User: The target is the molybdopterin synthase sulfur carrier subunit from Robiginitomaculum sp.: MQDITIQLFGAFRPLGATMALQVPKGASVHDVRAAFADNLPKDLHDLLEVSRFADERAVLAENAIVVENSKLAVLPPVSGG

The starting nanobody is: QVQLVESGGGLVQAGGSLRLSCTASGRTSGIELMAWFRQAPGKERDRVSAIYVEIGLTWYHDSVKGRFTISRDNAKNTVYLQMNSLKPEDTAVYYCAADVWDYDAYRYVYDYWGQGTQVTVSS

This is the structural model for those sequences.
């Protein structure tokens, strides 16, 4: 298992500024999304489905592999403007 | 409320450079994303660049990649757009915008916009 931290944005922020998760070594962003979903109220699951994960450099593909102590963010869709 | 004030526009020769600034004031703690838009006459307003102010992730429209750089100074609540290798097609009014999450309404309820600053690039 490895530790990751996700910075929370938008509707996720009332859960805290960040959320710490443990995921298997070699976990993908898809796996992180699933682990994050397990820690969310059900009413936020639709928002999570349209949200993206990113690090400091890029929005990450679902198959991208996360490494220990990654600084990630979960980004809800921005408004259309 | 959030107020945005742009500066740094002007007239410049093709190939030249300008630096735009946008300073946010008021209830700025909720700002998550700041962006630069531009609107040329007769065209729709387009997003040129954006930055997530706390994580530092940036985005650029393909037409400006490699020429424009967005950056931030969070201590001053200011973002910058460094515009290099300017072309006549970069001529537009440039607007700063900020997205703010409304915790009471549980949604993004405001897009804040500056008044715009004119950038004119002559050949």
């Amino acid at each position: 298992m490895q530790d990751i931290t996700i910075q929370l944005f938008g509707a996720f922020r009332p859960l805290g500024a960040t959320m710490a998760l443990q995921v298997p070594k070699g976990a993908s962003v898809h796996d992180v999304r699933a682990a994050f979903a397990d820690n969310l109220p059900k009413d936020l699951h639709d928002l999570l489905e349209v949200s993206r994960f990113a690090d400091e450099r890029a929005v990450l593909a679902e198959n991208a592999i996360v490494v220990e102590n990654s600084k990630l963010a979960v980004l809800p869709p921005v408004s259309g403007g | 409320q959030v107020q945005l004030v742009e500066s740094g526009g002007g007239l410049v020769q093709a190939g030249g450079s300008l630096r735009l600034s946008c300073t946010a004031s008021g209830r700025t703690s909720g700002i998550e994303l700041m962006a630069w838009f531009r609107q040329a006459p007769g065209k729709e307003r387009d997003r040129v660049s954006a930055i997530y102010v706390e994580i530092g992730l940036t985005w650029y429209h393909d037409s400006v990649k490699g020429r424009f750089t967005i950056s931030r100074d969070n201590a001053k609540n200011t973002v910058y757009l460094q515009m290099n290798s300017l072309k006549p097609e970069d001529t537009a009014v440039y607007y700063c915008a900020a997205d703010v999450w409304d915790y009471d309404a549980y949604r993004y309820v405001y897009d804040y916009w500056g008044q715009g600053t004119q950038v004119t690039v002559s050949s």

Where is the site?

Expert: It spans the target's Phe9 to Pro14, Asp55 to Ala58, and the tail from Leu75 onward. Numbering is sequential along each chain. Structures and outcomes are all computed, with each effect judged by comparing modelled interfaces.

User: The first round is Y52F+D111N. Tyr52 in CDR2 rests against target Phe9 and Leu75, while Asp111 in CDR3 grazes target Ser79.

Expert: The pair underperforms the starting design in silico, with no reliable binding geometry. The lost tyrosine hydroxyl or the lost charge could be responsible.

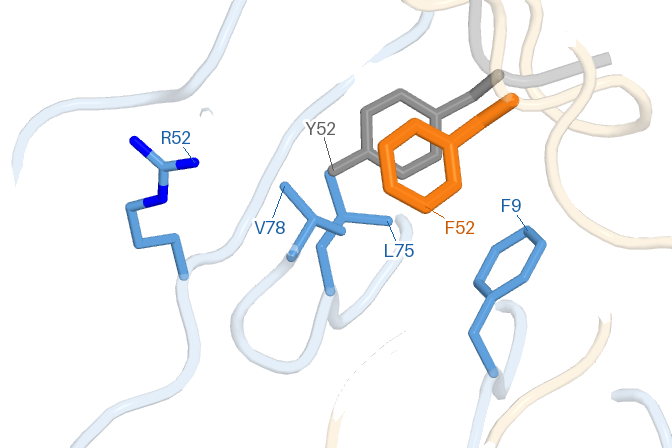
Y52F near target Phe9 and Leu75, with old side chains gray, new ones orange and target residues blue. Dashes in these pictures mark polar contacts in a single prediction; the text goes by what most predictions agree on, which may be fewer bonds.

User: What about D99E+Y108F in CDR3? Asp99 brushes target Val78, and Tyr108 brushes Gly10, Pro76 and Pro77.

Expert: Predicted affinity decreases, and the placement becomes uncertain. Both mutations are conservative, and their effects cannot be separated.

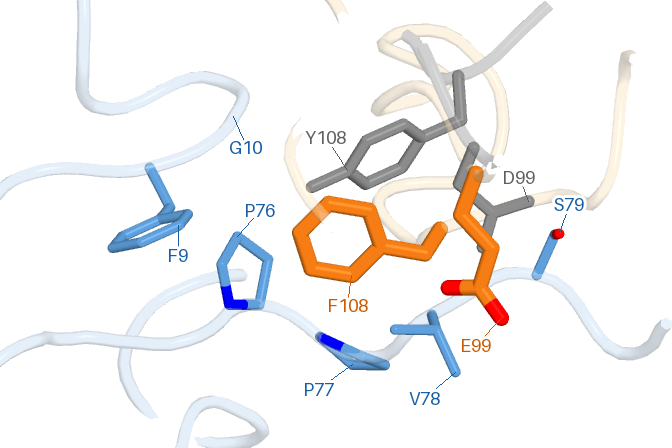
D99E+Y108F overlaid on the earlier pose, near target Gly10 and Pro76 to Val78.

User: And V53P? Val53 in CDR2 has no lasting contact.

Expert: It outperforms the start in silico and is kept. Pro53 makes no lasting contact either, but binder Ile55 gains target Phe9, Trp101 gains Leu47, and Tyr103 gains Ala11. Proline may stiffen CDR2 in a useful shape.

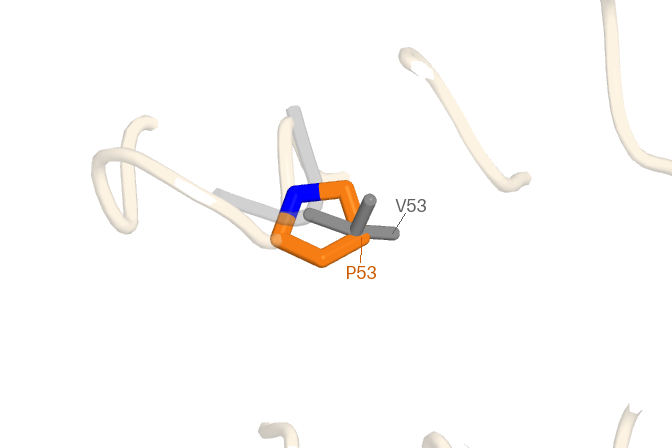
V53P, with no target residue close enough to draw.

User: Next is Y108S+Y110L. Tyr108 now lies against target Pro76 and Val78, and Tyr110 skims Val78 and Ser79.

Expert: Predicted affinity decreases sharply from the best design so far, with no dependable pose. Removing both rings probably leaves the target's nonpolar tail poorly covered.

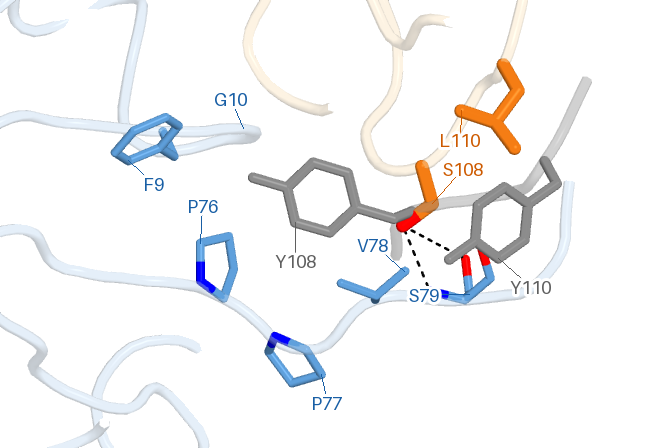
Y108S+Y110L beside target Pro76 to Ser79.

User: How about E32Y+E54A? Both glutamates form salt bridges with target Arg13. Glu32 in CDR1 also touches Phe9 and hydrogen-bonds to Gly10's backbone, while Glu54 hydrogen-bonds to Gln7.

Expert: This underperforms badly in silico, and the complex is uncertain. Arg13 probably needs an acidic partner, though neither mutation is tested alone.

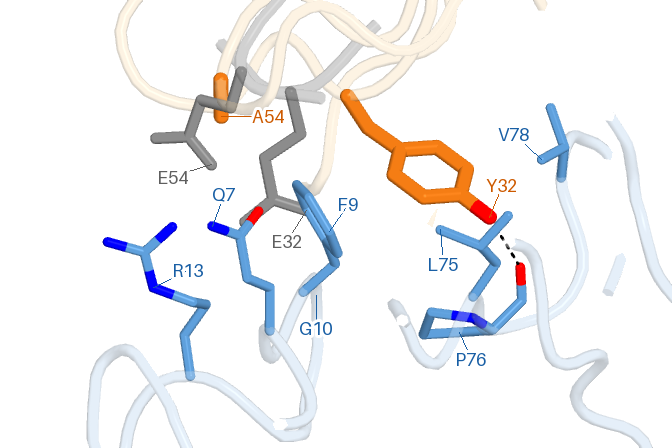
E32Y+E54A near target Gln7, Phe9, Gly10 and Arg13.

User: What does I31V+D111G do? Neither residue holds a contact at this stage.

Expert: Predicted affinity increases, and both carry forward. The new residues make no lasting contacts, but binder Arg47 hydrogen-bonds to target Gly81's backbone, Arg107 meets Pro77, and Tyr108 forms a backbone hydrogen bond with Pro77. Binder Tyr52 loses Phe9, Ile55 loses Ala73, and Tyr103 loses Ala11. CDR3 may settle differently along the tail.

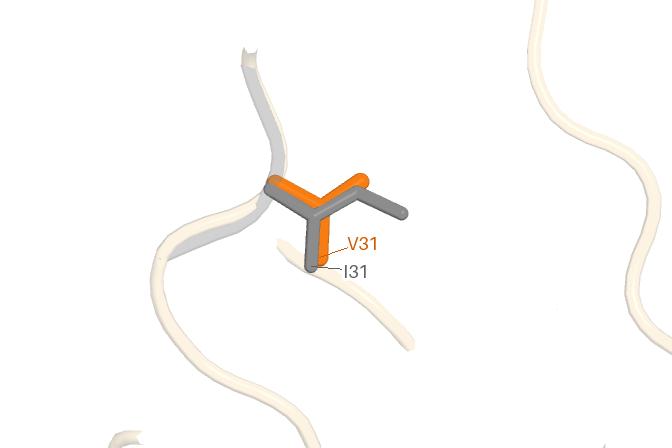
I31V, with no target residue within drawing range.

User: Then Y110D, where Tyr110 leans on target Val78?

Expert: It underperforms by a wide margin in silico. Asp110 loses that contact, although binder Tyr52 regains target Phe9. The new charge may be unwelcome in these surroundings.

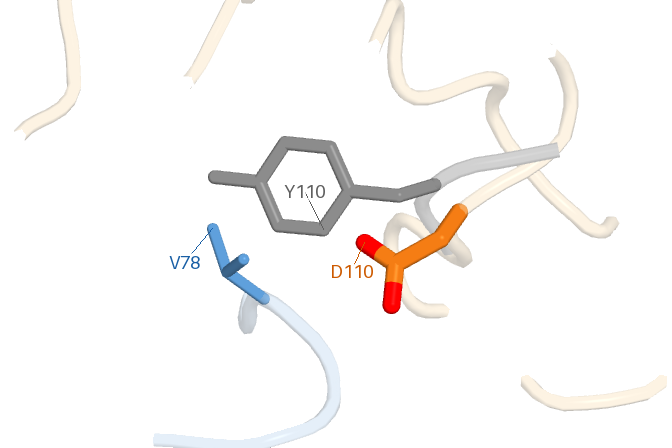
Y110D beside target Val78.

User: And W101Y? Trp101 in CDR3 touches target Gly10, Ala11, Leu47 and Pro76.

Expert: A steep decrease in predicted affinity follows, with no trustworthy pose. Tyrosine is probably too small and polar to fill this nonpolar patch as tryptophan does.

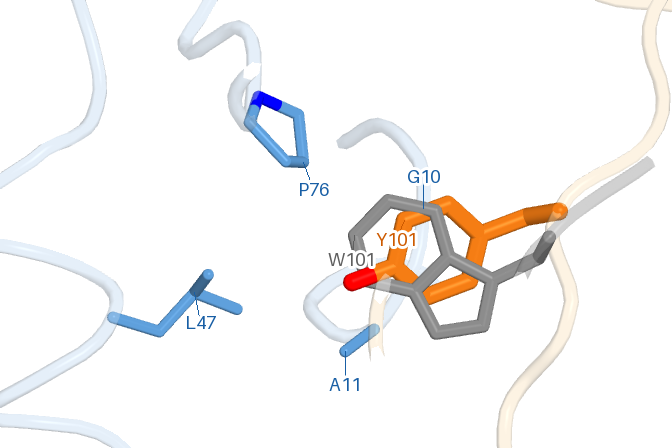
W101Y among target Gly10, Ala11, Leu47 and Pro76.

User: What about D104A? Asp104 has no persistent target partner.

Expert: Predicted affinity is essentially unchanged, and the mutation is not kept. Alanine finds no partner either, so this side chain seems to matter little.

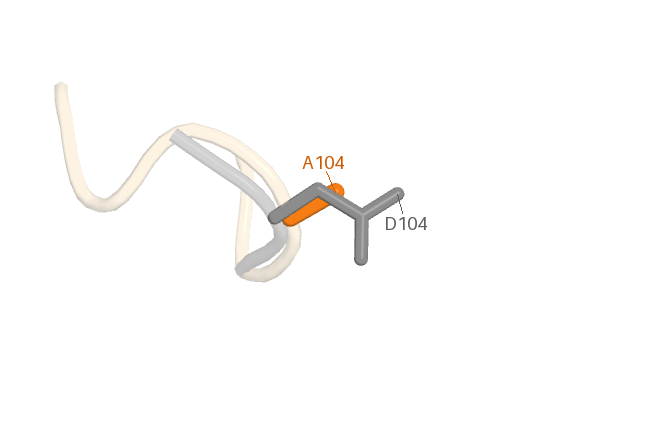
D104A, with no target residue near enough to show.

User: Next is G56Y. Gly56 in CDR2 just reaches target Glu56.

Expert: The variant greatly underperforms in silico. Tyrosine still only grazes Glu56, and binder Tyr108's backbone loses a hydrogen bond to target Ser79. The turn may need glycine's conformational freedom.

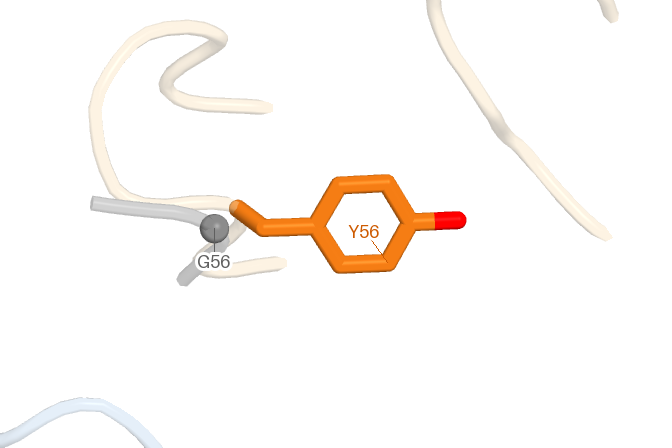
G56Y, with no target residue drawn.

User: What happens with P53V? Pro53 still has no lasting contact.

Expert: Predicted affinity decreases heavily, and the placement turns unreliable. This reversal supports the idea that proline shapes the loop.

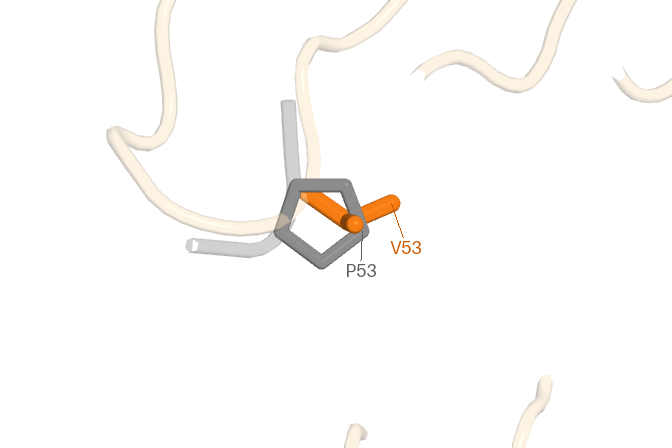
P53V, with no target residue close enough to appear.

User: And Y108R+V109P? Tyr108 contacts target Pro76 and Val78, and its backbone hydrogen-bonds to Pro77 and Ser79. Val109 brushes Ser79.

Expert: In silico it underperforms severely, leaving no convincing pose. Arginine may suit the nonpolar surface poorly, or proline may distort the backbone pairing.

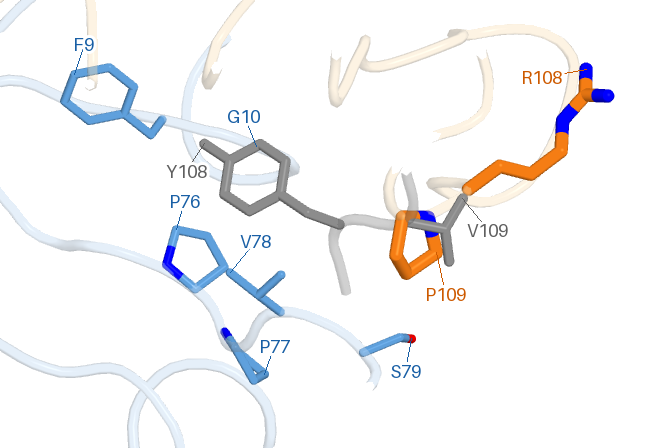
Y108R+V109P overlaid on the earlier pose, along target Pro76 to Ser79.

User: How about L33I+L57V? Leu33 meets target Val78, and Leu57 lies against Arg57 and Ala58.

Expert: Predicted affinity decreases substantially, and the geometry is uncertain. Both replacements branch nearer the backbone, so shape may matter beyond hydrophobicity at one or both positions.

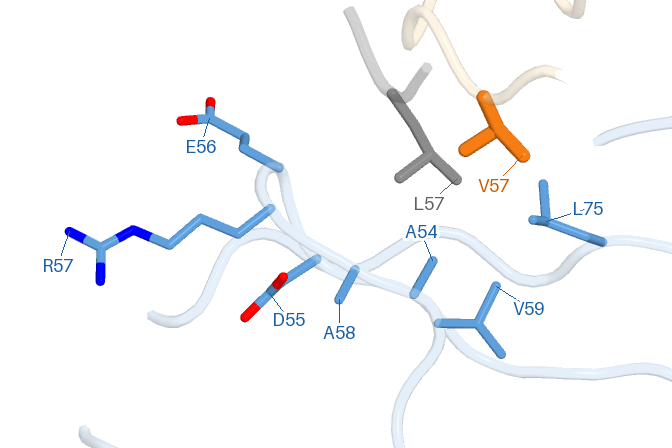
L57V near target Arg57 and Ala58.

User: Next is D99I+Y110D. Asp99 holds no contact, and Tyr110 sits against target Val78.

Expert: The pair strongly outperforms in silico and becomes the best design so far. Neither new residue holds a contact. Binder Arg47 shifts its hydrogen bond from target Gly81 to Ser79's backbone, Tyr52 regains Phe9, Tyr103 hydrogen-bonds to Gly10's backbone, and Arg107 leaves Pro77 and Ser79.

Since Y110D alone fares badly, D99I reverses its effect, perhaps by removing repulsion between the aspartates. D99I alone is untested.

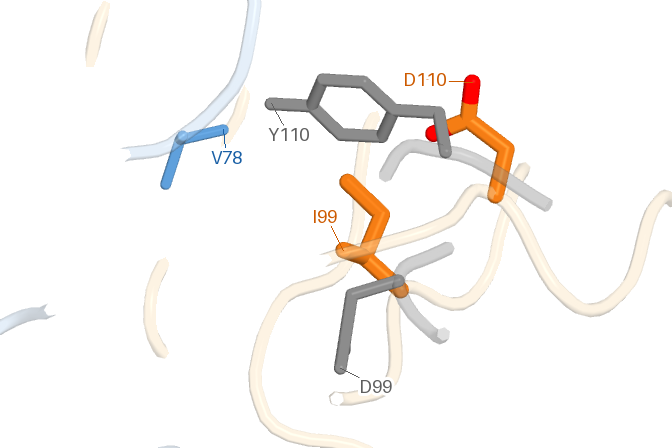
D99I+Y110D near target Val78.

User: What about D104A+Y106F? Asp104 has no steady partner, while Tyr106 touches target Ala11 and Leu47.

Expert: It performs about equally in silico and is not adopted. Ala104 stays unengaged and Phe106 keeps the same contacts, suggesting the hydroxyl is dispensable.

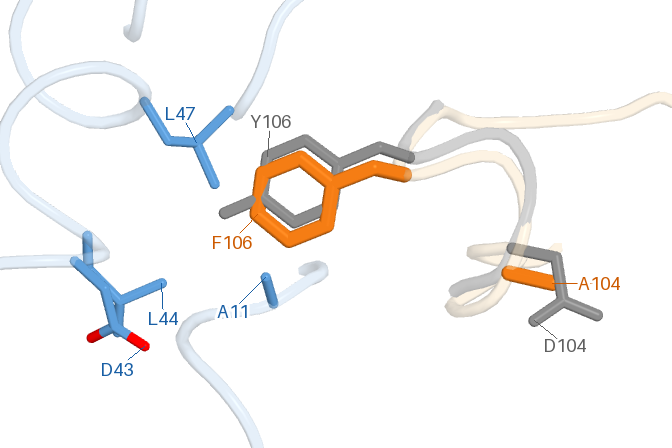
D104A+Y106F with target Ala11 and Leu47.

User: And E32D+Y52T? Glu32 engages target Phe9, Gly10 and Arg13, and Tyr52 covers Phe9 and Leu75.

Expert: Predicted affinity decreases markedly. Asp32 retains its interactions, but Thr52 loses Phe9 and only skims Leu75. Binder Tyr108 gains a hydrogen bond to target Gly10's backbone, while Tyr106 loses Ala11. The missing ring is the likelier cause, though it is not isolated.

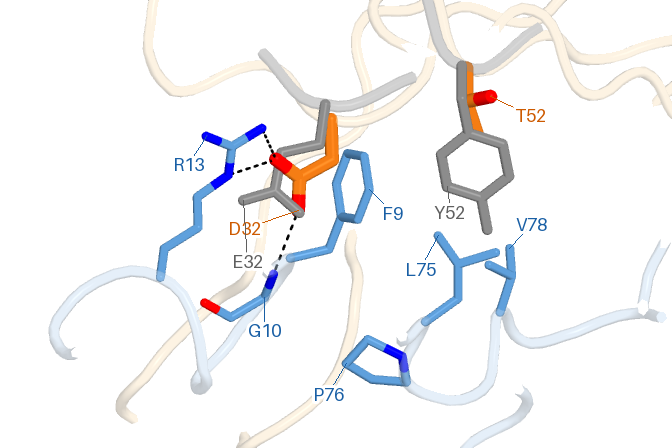
E32D+Y52T near target Phe9, Gly10, Arg13 and Leu75.

User: What does Y52I do at that same contact with target Phe9 and Leu75?

Expert: It underperforms considerably in silico, without a credible pose. Hydrophobicity alone seems insufficient. Since the variant with phenylalanine also falls short, both ring and hydroxyl may matter.

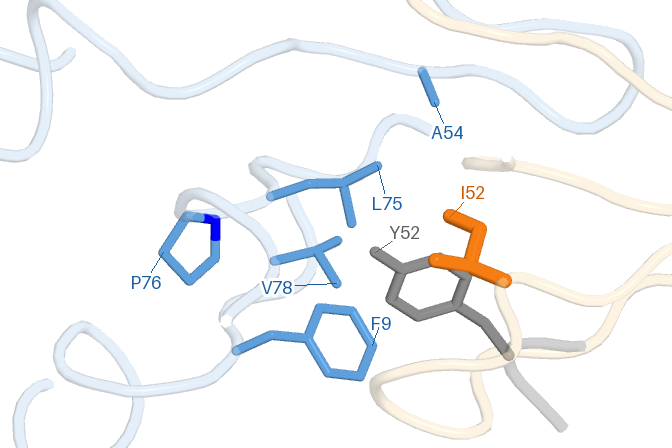
Y52I beside target Phe9 and Leu75.

User: Which design is best overall?

Expert: The one carrying I31V+V53P+D99I+Y110D+D111G, which far outperforms the start in silico and has a confidently predicted interface: QVQLVESGGGLVQAGGSLRLSCTASGRTSGVELMAWFRQAPGKERDRVSAIYPEIGLTWYHDSVKGRFTISRDNAKNTVYLQMNSLKPEDTAVYYCAAIVWDYDAYRYVDGYWGQGTQVTVSS

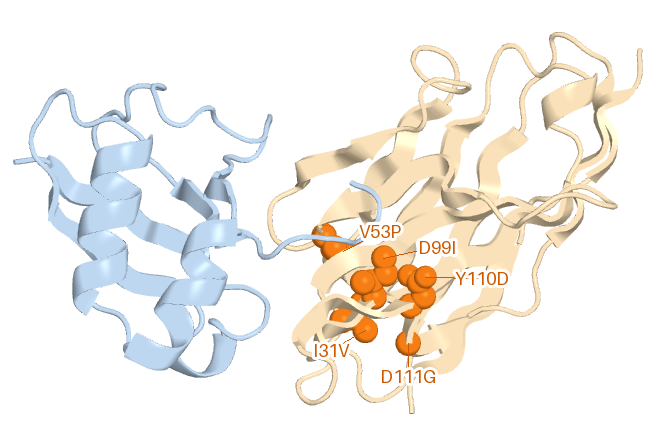
The final complex, with the target pale blue, the binder pale orange and mutated side chains as orange spheres.

User: What does this target want from a binder?

Expert: The predictions favor aromatic side chains on its nonpolar surfaces: binder Tyr52 against target Phe9 and Leu75, Trp101 against Gly10, Ala11, Leu47 and Pro76, and Tyr108 along Pro76 to Val78. Tyr103 and either tyrosine or phenylalanine at binder position 106 flank target Ala11.

They also favor acids at binder positions 32 and 54 facing target Arg13, with binder Leu57 against target Arg57 and Ala58, and Arg47 reaching the tail's backbone. The retained mutations hold no direct contacts and probably work through loop shape.

The predictions argue against shrinking Tyr52 or Trp101, removing both acids, replacing Pro53 with valine or Gly56 with tyrosine, and introducing Asp110 while Asp99 remains.